The target, a restriction endonuclease from Ignavibacteria (possibly one domain of it), has this sequence: MELEIETLQKVLNNLVKEYQKNPIEYFYEEDIRADLLIKLRSENIFDIALPITKKNEWLGDYVEILGDVINISGIKAEYPSNTRFDIAYIKPNNEKNHYIFECPFAIEIKLSQKDSKNRDFKLDIEKLLNYKTQHPNFIGIAIDFEQSPVIKKEDLDKNYGNFKMTEFKKGIEISKGLINYFFITKKEIFGGNPKTVTEAYN

The binder, a nanobody numbered sequentially along its chain, began as: EVQLVESGGGLVQTGGSLRLSCTASGSILRFNFMGWYRQVPGTQYELVAGIFGDGGTRYEDSVKGRFTISRDNAKNTLYLQMNSLKPEDTGMYYCAGLLRGGKGPSWGQGTQVTVSS

Predicted structure:
């Protein structure tokens, strides 16, 4: 497991602990996205180095740089422009222009209520899978935070019965396989990290 | 904190070759970027050649095809192979690196390269 994935997994588990301790802290999905974005951008392992030209005057006296190279965070919101993952990690493509980026992982987040149909979360999973077909090394993560304190496994099975779900008693585990999907209740973590389509469906 | 120490500079005739080395006191994998800079007295520093953490390279136009940047991760050493040297290549050459999460660069003390006619 790469150090970036270990760090991502640690950050996600910290967020899950905070959610489960006090779910009412999060009124809106945007509250969760903002917290996660801030936590990930604070991890320097996700910094990327970008070359700039001496003619790029928007960086004038504002930024102290190593000659023509600066650090920025590789963690972006709503990226890339045509896909708009909630949170993406990007890295330069070294075989081309350093402003052409690959996306090693991305995260889709939902905040759901008990009577929700959860159709949008299924669309998030499909969006991540579609991107994976064109980018085999991509790691997709979909996380649904269940707002209702009374939600049970049976309710999740009713809404998501096509996806295989198990309990993650020791926290979220991210795999380099097909997809990672998680449902965070008040006390439990359900989901899957299958390597193949056969492993992902009941 | 990582320290950088350059070596391999010297006096060489036009058309000659030199290989500069930059040894880090720790793992060079901690750098997002490492590069060789040069300065002619009374001038600004110029990036001569750079290598990014993913292995991508960048060269100043005047050295493309003549200079090659490389690294040996096991030895924690950055190299600059300098071929077909010209008098215009004369200057103080510095190894520099941008650590992941660093606020500023780590610099070596420099090594002099002098190319005689």

Restriction endonucleases cut DNA at or near specific sequences. The target surface considered here is built mainly from two strand segments, D47 to P51 and L66 to S73. N44 and I45 lie in a helix beside them, and a loop contributes P92 to E95 and H98. The surface mixes greasy side chains (A49, P51, L66, V69, I70) with acidic ones (D47, D68, E95) and several asparagines. All structures and binding outcomes described here were computed; none was measured. The starting design could not be placed reliably on the target, so its contacts are unknown. It served as the first template.

The first candidate carried N32D/R58S/L98M, one mutation in each CDR. What the original residues touched was not resolved. Predicted affinity decreased. The new contacts were equally unclear, but N32D and R58S both shift charge in the negative direction, which may suit an acidic surface poorly. The starting design remained the template.

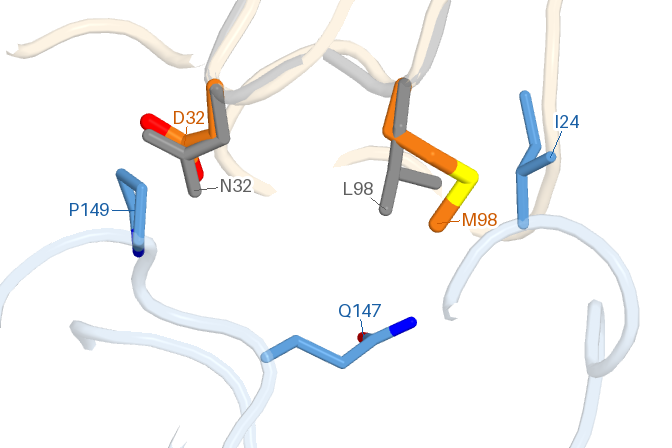
Close-up of N32D and L98M with the old binder laid onto the new pose: old side chains gray, new ones orange, and target residues I24, Q147 and P149 blue. These views use one predicted model apiece and draw its polar contacts as dashes; the text counts only contacts that most of the models share.

N32R/L98Q/P105L came next, again on the starting design, with one mutation in CDR1 and two in CDR3. The template's contacts at these positions were still unknown. This candidate also fell in predicted affinity, and the template stood. No dependable contacts emerged to explain the loss, though L98Q did replace a greasy side chain with a polar one.

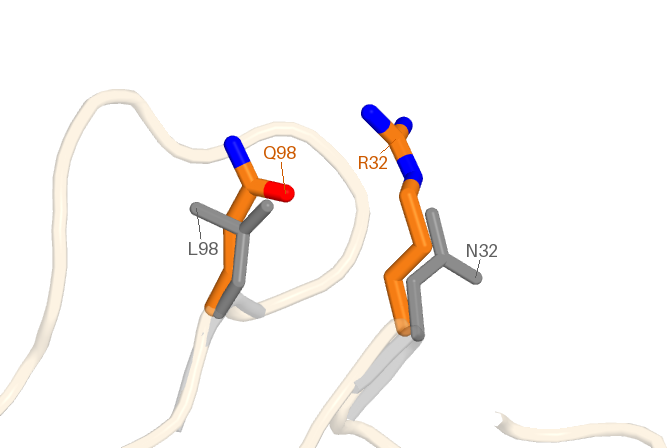
Close-up of N32R and L98Q, with the old binder laid onto the new pose and no target residue near enough to be drawn.

A96E/R100S altered only CDR3, adding an acid at 96 and removing a positive charge at 100. Neither original residue had a trustworthy contact. The model expected weaker binding than the template's, so the starting design was kept. Both mutations made the loop more negative, a plausible handicap near D47 and D68.

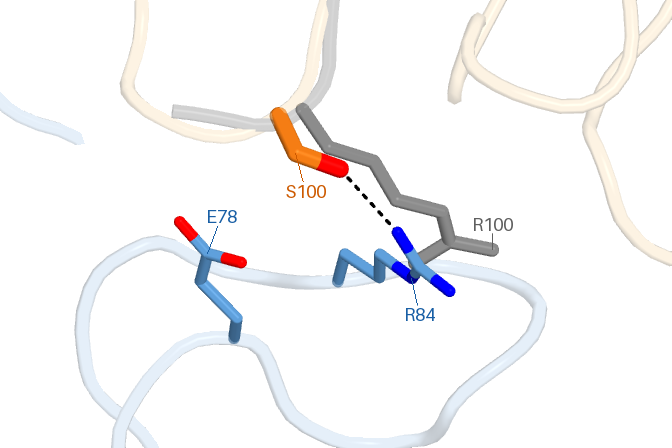
Close-up of R100S, with the old binder laid onto the new pose and target residues E78 and R84 shown.

N32Q/F33M/G55T combined two CDR1 mutations with one in CDR2. The starting template offered no reliable view of what N32, F33 or G55 touched. Predicted affinity decreased, and the template did not change. The new contacts were no clearer, so the loss cannot be assigned to any one of the three.

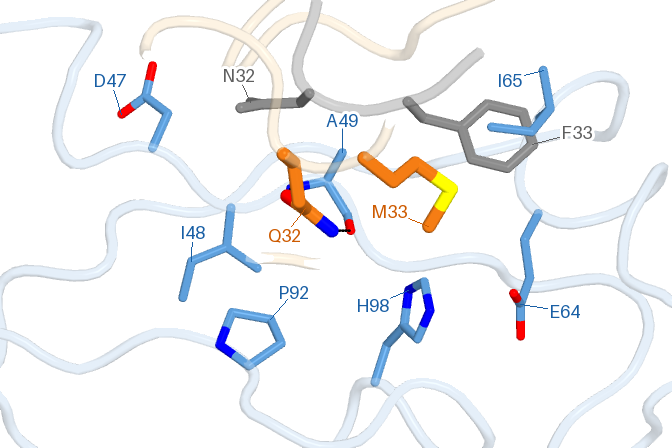
Close-up of N32Q and F33M beside target residues D47, I48, A49, E64, I65, P92 and H98.

In N32L/L99Y, a polar CDR1 residue became greasy and a greasy CDR3 residue became aromatic with a hydroxyl. The contacts of both originals remained unresolved. The result was a lower predicted affinity, leaving the starting design in place. Leucine cannot hydrogen-bond through its side chain as asparagine can, which may have mattered on a surface this rich in polar groups.

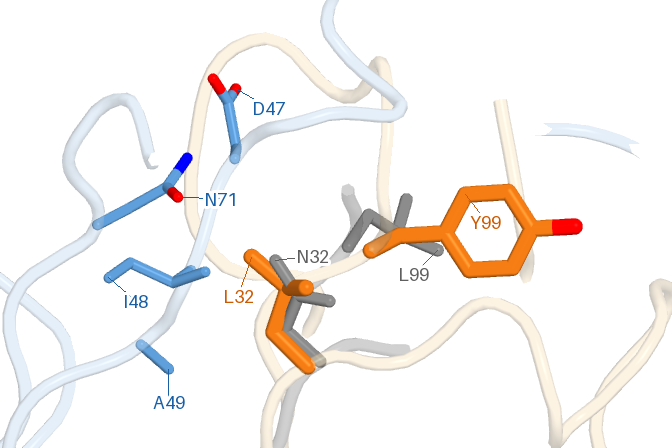
Close-up of N32L and L99Y with target residues D47, I48, A49 and N71.

G55Q/R58I/G101E placed two mutations in CDR2 and one in CDR3, still on the starting design. The old contacts could not be read. Predicted affinity decreased once more, and the template was retained. The contacts do not explain why, and the trial does not show whether R58I helped or hurt by itself.

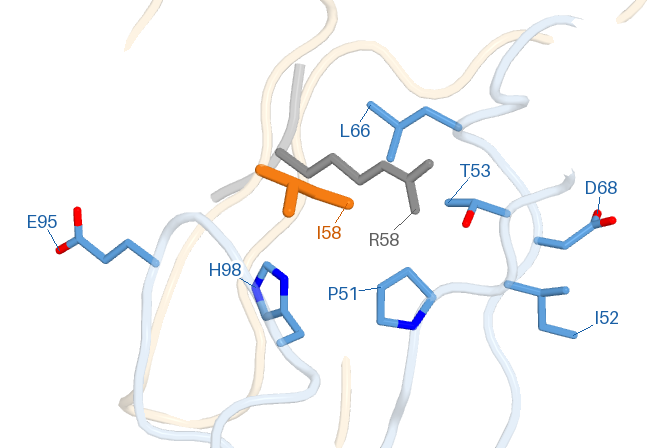
Close-up of R58I with target residues P51, I52, T53, L66, D68, E95 and H98.

G55N/R58I kept the isoleucine, put asparagine rather than glutamine at 55, and left G101 alone. The template's contacts at 55 and 58 were unknown. Here predicted affinity increased, and this candidate became the new template. I58 now lay against P51, L66 and H98, while N55 made only a marginal contact with E95. A greasy side chain probably suits the P51 and L66 patch better than a charged arginine, though N55 may have contributed.

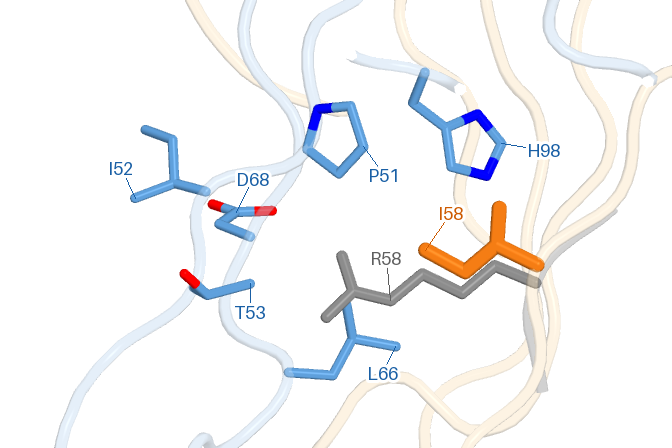
Close-up of R58I with target residues P51, I52, T53, L66, D68 and H98.

G56D/L98V was built on that new template. There, G56 sat at the edge of N94 and E95, and L98 packed against V69, I70 and N71. Predicted affinity decreased sharply, so the template was unchanged. The candidate's own contacts were not reliably placed. An aspartate at 56 would bring negative charge near E95, a likely source of repulsion, but the share due to the shorter valine is unknown.

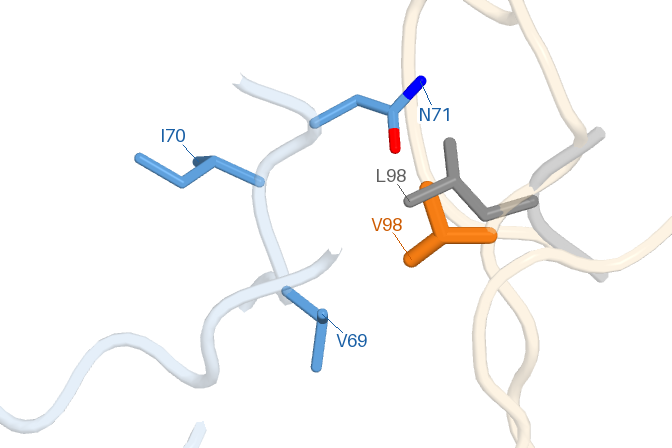
Close-up of L98V with target residues V69, I70 and N71.

D54F/G56P changed two CDR2 positions. In the template, the side chain of D54 hydrogen-bonded to the backbone of N94 and also packed on that residue; G56 lightly touched N94 and E95. The model predicted a large loss of affinity, and the mutations were not carried forward. The new contacts were uncertain. Phenylalanine has no polar side-chain group with which to replace the aspartate's hydrogen bond, which probably contributed.

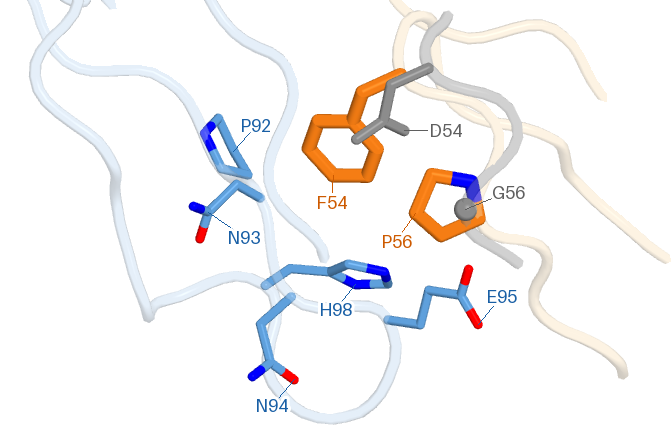
Close-up of D54F and G56P with target residues P92, N93, N94, E95 and H98.

L29F/I58Y enlarged one residue in CDR1 and one in CDR2. L29 had no lasting contact with the target, whereas I58 packed on P51, L66 and H98. Predicted affinity decreased, and the template held. No reliable contacts were seen for either new residue; tyrosine's greater size and polar hydroxyl may have fitted the isoleucine's greasy site poorly.

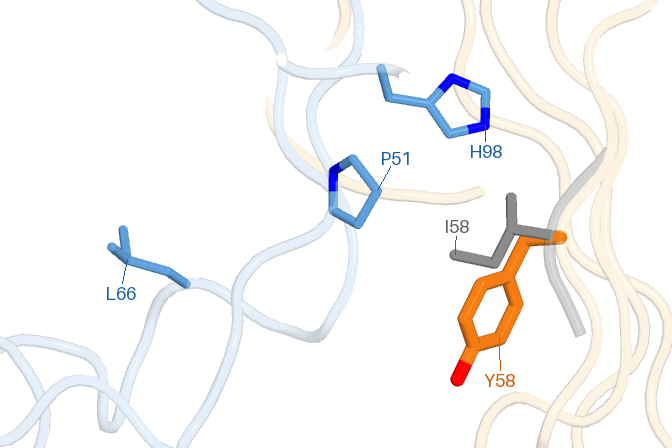
Close-up of I58Y with target residues P51, L66 and H98.

R100F/K103R/P105K reworked CDR3. R100 had made slight contact with N44, I45 and N71, while K103 and P105 had no stable target contacts. Predicted affinity increased greatly, and all three mutations entered the template. F100 packed on N44. K105 formed a salt bridge with D68, and its side chain hydrogen-bonded to the backbone of V69; R103 still had no steady partner. The new charge pairing at D68 is a likely contributor, but the three effects were not separated.

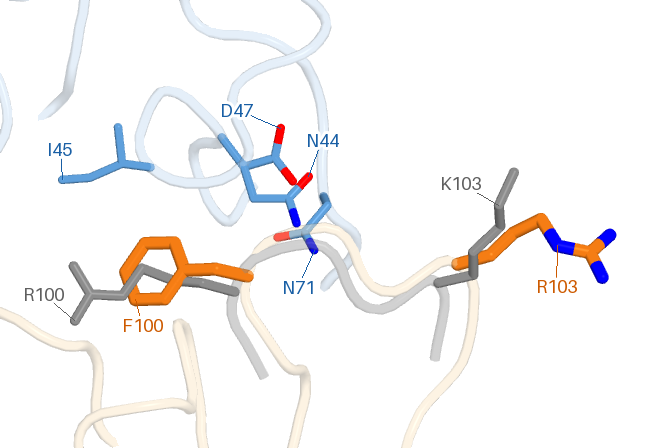
Close-up of R100F and K103R with target residues N44, I45, D47 and N71.

F33S/F100W then altered two aromatic positions. F33 of CDR1 packed on V69, and F100 of CDR3 packed on N44. Predicted affinity decreased markedly, and both phenylalanines stayed. The candidate's contacts were not dependable. Serine is too small and polar to replace the greasy surface F33 offered V69, which may account for part of the loss.

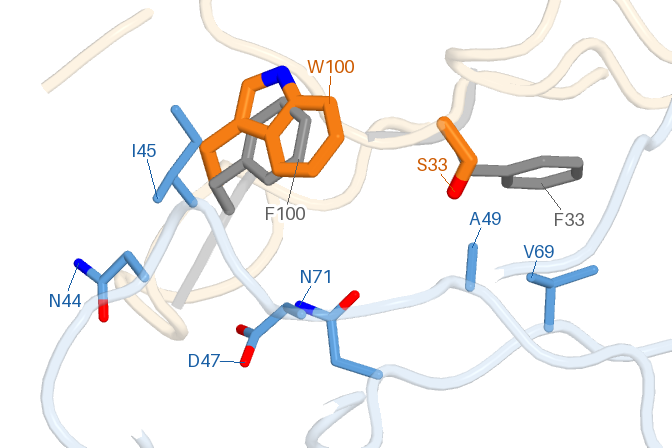
Close-up of F33S and F100W, the variant laid onto the earlier design's pose, with target residues N44, I45, D47, A49, V69 and N71.

N32T/G56Y paired a CDR1 mutation with one in CDR2. N32 hydrogen-bonded to N71, and G56 brushed N94 and E95. A steep fall in predicted affinity followed, leaving the template as it was. The new residues could not be placed with confidence, but a bulky tyrosine where glycine had sat close to the target may have crowded the loop.

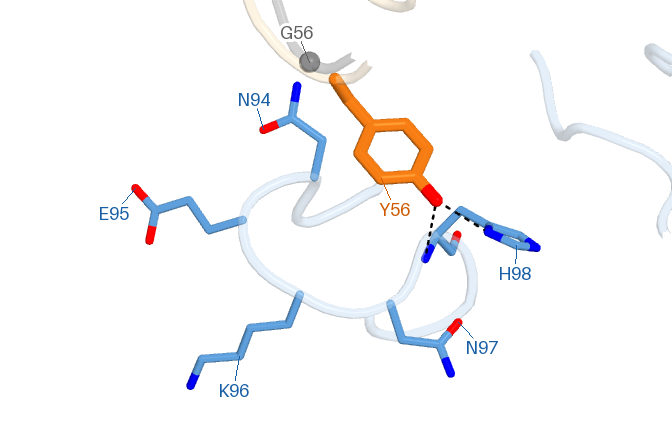
Close-up of G56Y with target residues N94, E95, K96, N97 and H98.

N32W/F52S/I58S touched three contacting positions. N32 hydrogen-bonded to N71; F52 packed on A49, P51, N94 and H98; I58 packed on P51 and H98. Predicted affinity again decreased by a large margin, and the template survived. Its replacement contacts were unresolved. Two small, polar serines probably gave up much of the greasy packing in CDR2, although N32W may also have done harm.

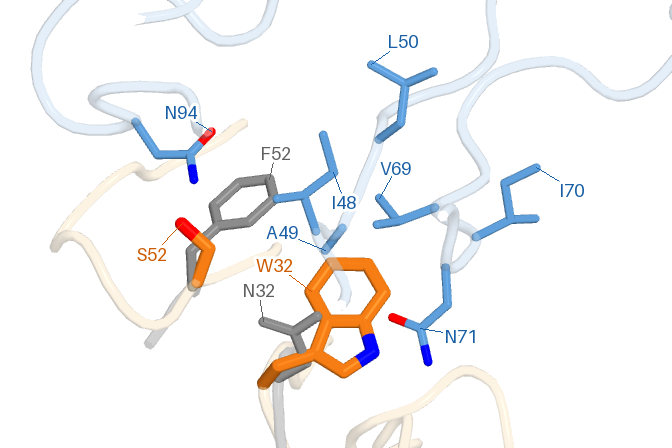
Close-up of N32W and F52S, the variant laid onto the earlier design's pose, with target residues I48, A49, L50, V69, I70, N71 and N94.

G102S/G104A replaced two CDR3 glycines with slightly larger residues. G102 had touched D47 and N71 only lightly, and G104 had no steady contact. Predicted affinity increased, making this candidate the new template. The backbone of S102 now hydrogen-bonded to N71, while A104 still touched nothing consistently. Elsewhere, N32 gained packing on A49, L47 on D68 and F52 on V69. Because the bond at 102 came from the backbone, the serine hydroxyl cannot be credited with it; the contacts do not fully explain the gain.

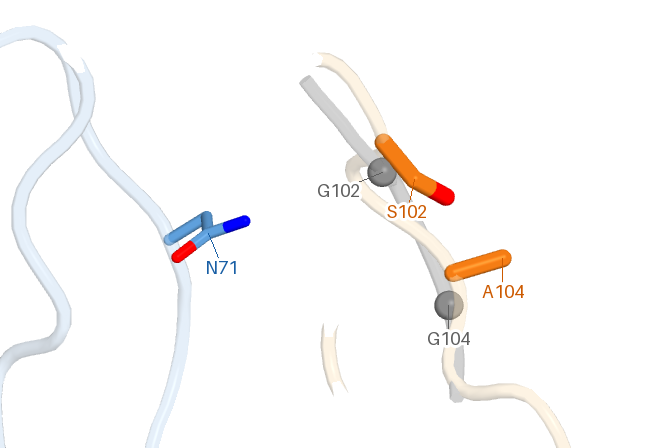
Close-up of G102S and G104A with target residue N71.

N55Y/S102D acted on this improved template, in which N55 barely met E95 and the backbone of S102 hydrogen-bonded to N71. Predicted affinity decreased sharply, and neither mutation was kept. Y55 did gain a side-chain hydrogen bond to the backbone of A49 and packing on P92, and D102 preserved the backbone bond to N71. But L47 lost its packing on D68, F52 lost N94, and D54 lost its hydrogen bond to N94. The bulk of Y55 may have displaced its neighbours.

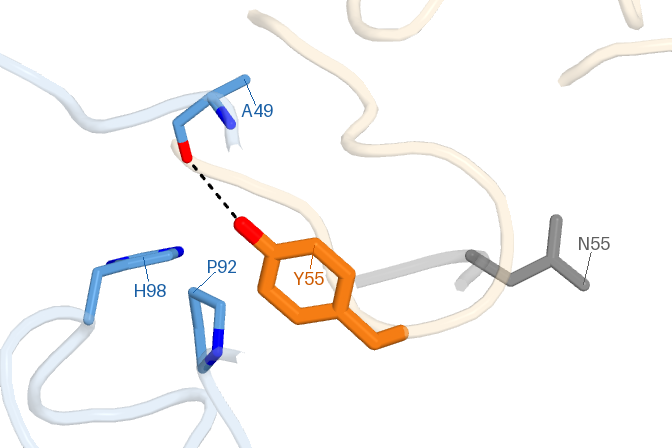
Close-up of N55Y, with the old binder laid onto the new pose and target residues A49, P92 and H98 shown.

L98F/L99H changed adjacent CDR3 residues. L98 packed on V69, I70 and N71, and the backbone of L99 hydrogen-bonded to N71. Predicted affinity decreased greatly, so both leucines remained. The whole pose shifted: F98 kept only V69, H99 had no steady contact, and packing by N32 on A49, F52 on P51 and D54 on N94 disappeared. The larger, flat ring at 98 may not have fitted the leucine's place, though L99H could also have driven the shift.

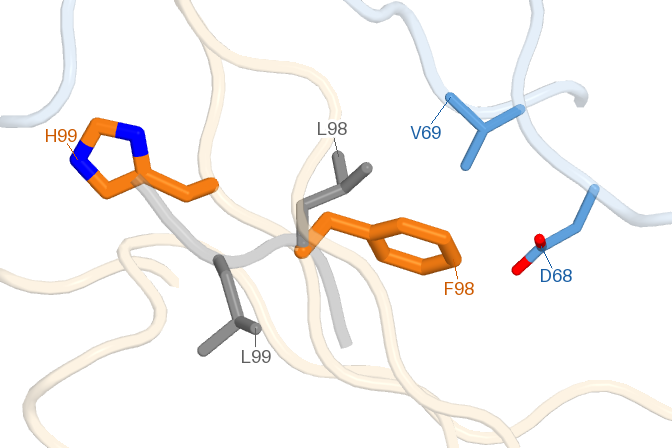
Close-up of L98F and L99H, with the old binder laid onto the new pose and target residues D68 and V69 shown.

D54Q/G56W returned to CDR2. The side chain of D54 hydrogen-bonded to the backbone of N94 and packed on it, while G56 grazed N94 and E95. Predicted affinity decreased by a wide margin, and the template was not replaced. W56 packed on P92 and N94, but Q54 lost steady contact, F52 no longer packed on N94, and the backbone bond from T57 to H98 vanished. The large indole may have gained its own contacts at its neighbours' expense.

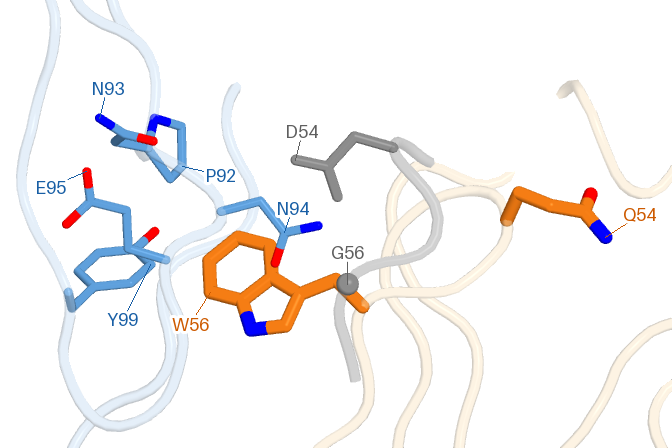
Close-up of D54Q and G56W with target residues P92, N93, N94, E95 and Y99.

The best design was therefore the G102S/G104A candidate, which also carried G55N, R58I, R100F, K103R and P105K. Its predicted affinity was far higher than the starting design's, with moderate confidence in the modelled interface. Its sequence is: EVQLVESGGGLVQTGGSLRLSCTASGSILRFNFMGWYRQVPGTQYELVAGIFGDNGTIYEDSVKGRFTISRDNAKNTLYLQMNSLKPEDTGMYYCAGLLFGSRAKSWGQGTQVTVSS

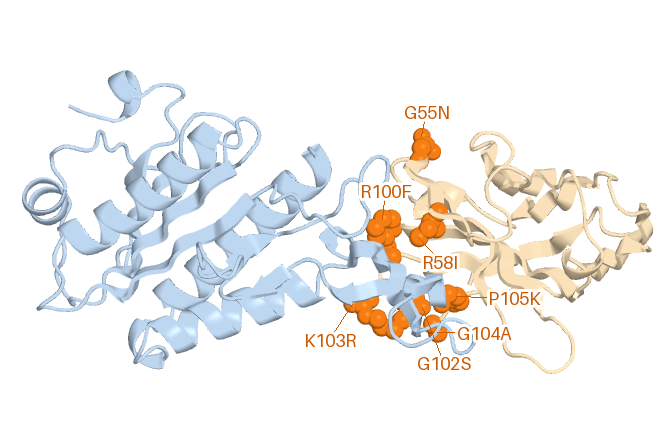
The whole final complex, with the target pale blue, the binder pale orange, and the side chains that differ from the starting design shown as orange spheres.

For this target, the predictions favor a greasy centre framed by precise polar contacts. In the binder, F33, F52, I58 and L98 cover the target's A49, P51, L66, V69 and I70. Small polar replacements at 33, 52 and 58 accompanied losses, as did every substitution tried at L98, whether polar, shorter or aromatic. I58 appeared in both a losing and a winning combination, so it looks useful but not sufficient.

At the polar positions, N32 is best left as asparagine: in the final model it bonds to N71 and the backbone of D47, and all six replacements tried came with losses. D54 should keep its reach to the backbone of N94. G56 is best left small, since acidic, rigid and bulky substitutions there all accompanied large losses. Asparagine is the favored choice at 55, where threonine, glutamine and tyrosine fared worse in combination.

In CDR3, positive charge suits the acidic edge: K105 pairs with D68 and, in the final model, R103 pairs with D47. F100 packs on N44, while L99, G101 and S102 contribute backbone hydrogen bonds. Added acids at 96, 101 and 102 all appeared in losing candidates and are best avoided, though none was tested alone. Most mutations were tried in company, so these are preferences for a next design to test, not settled rules. A new contact is also not enough by itself: Y55 and W56 both gained packing while the surrounding interface, and the predicted affinity, deteriorated.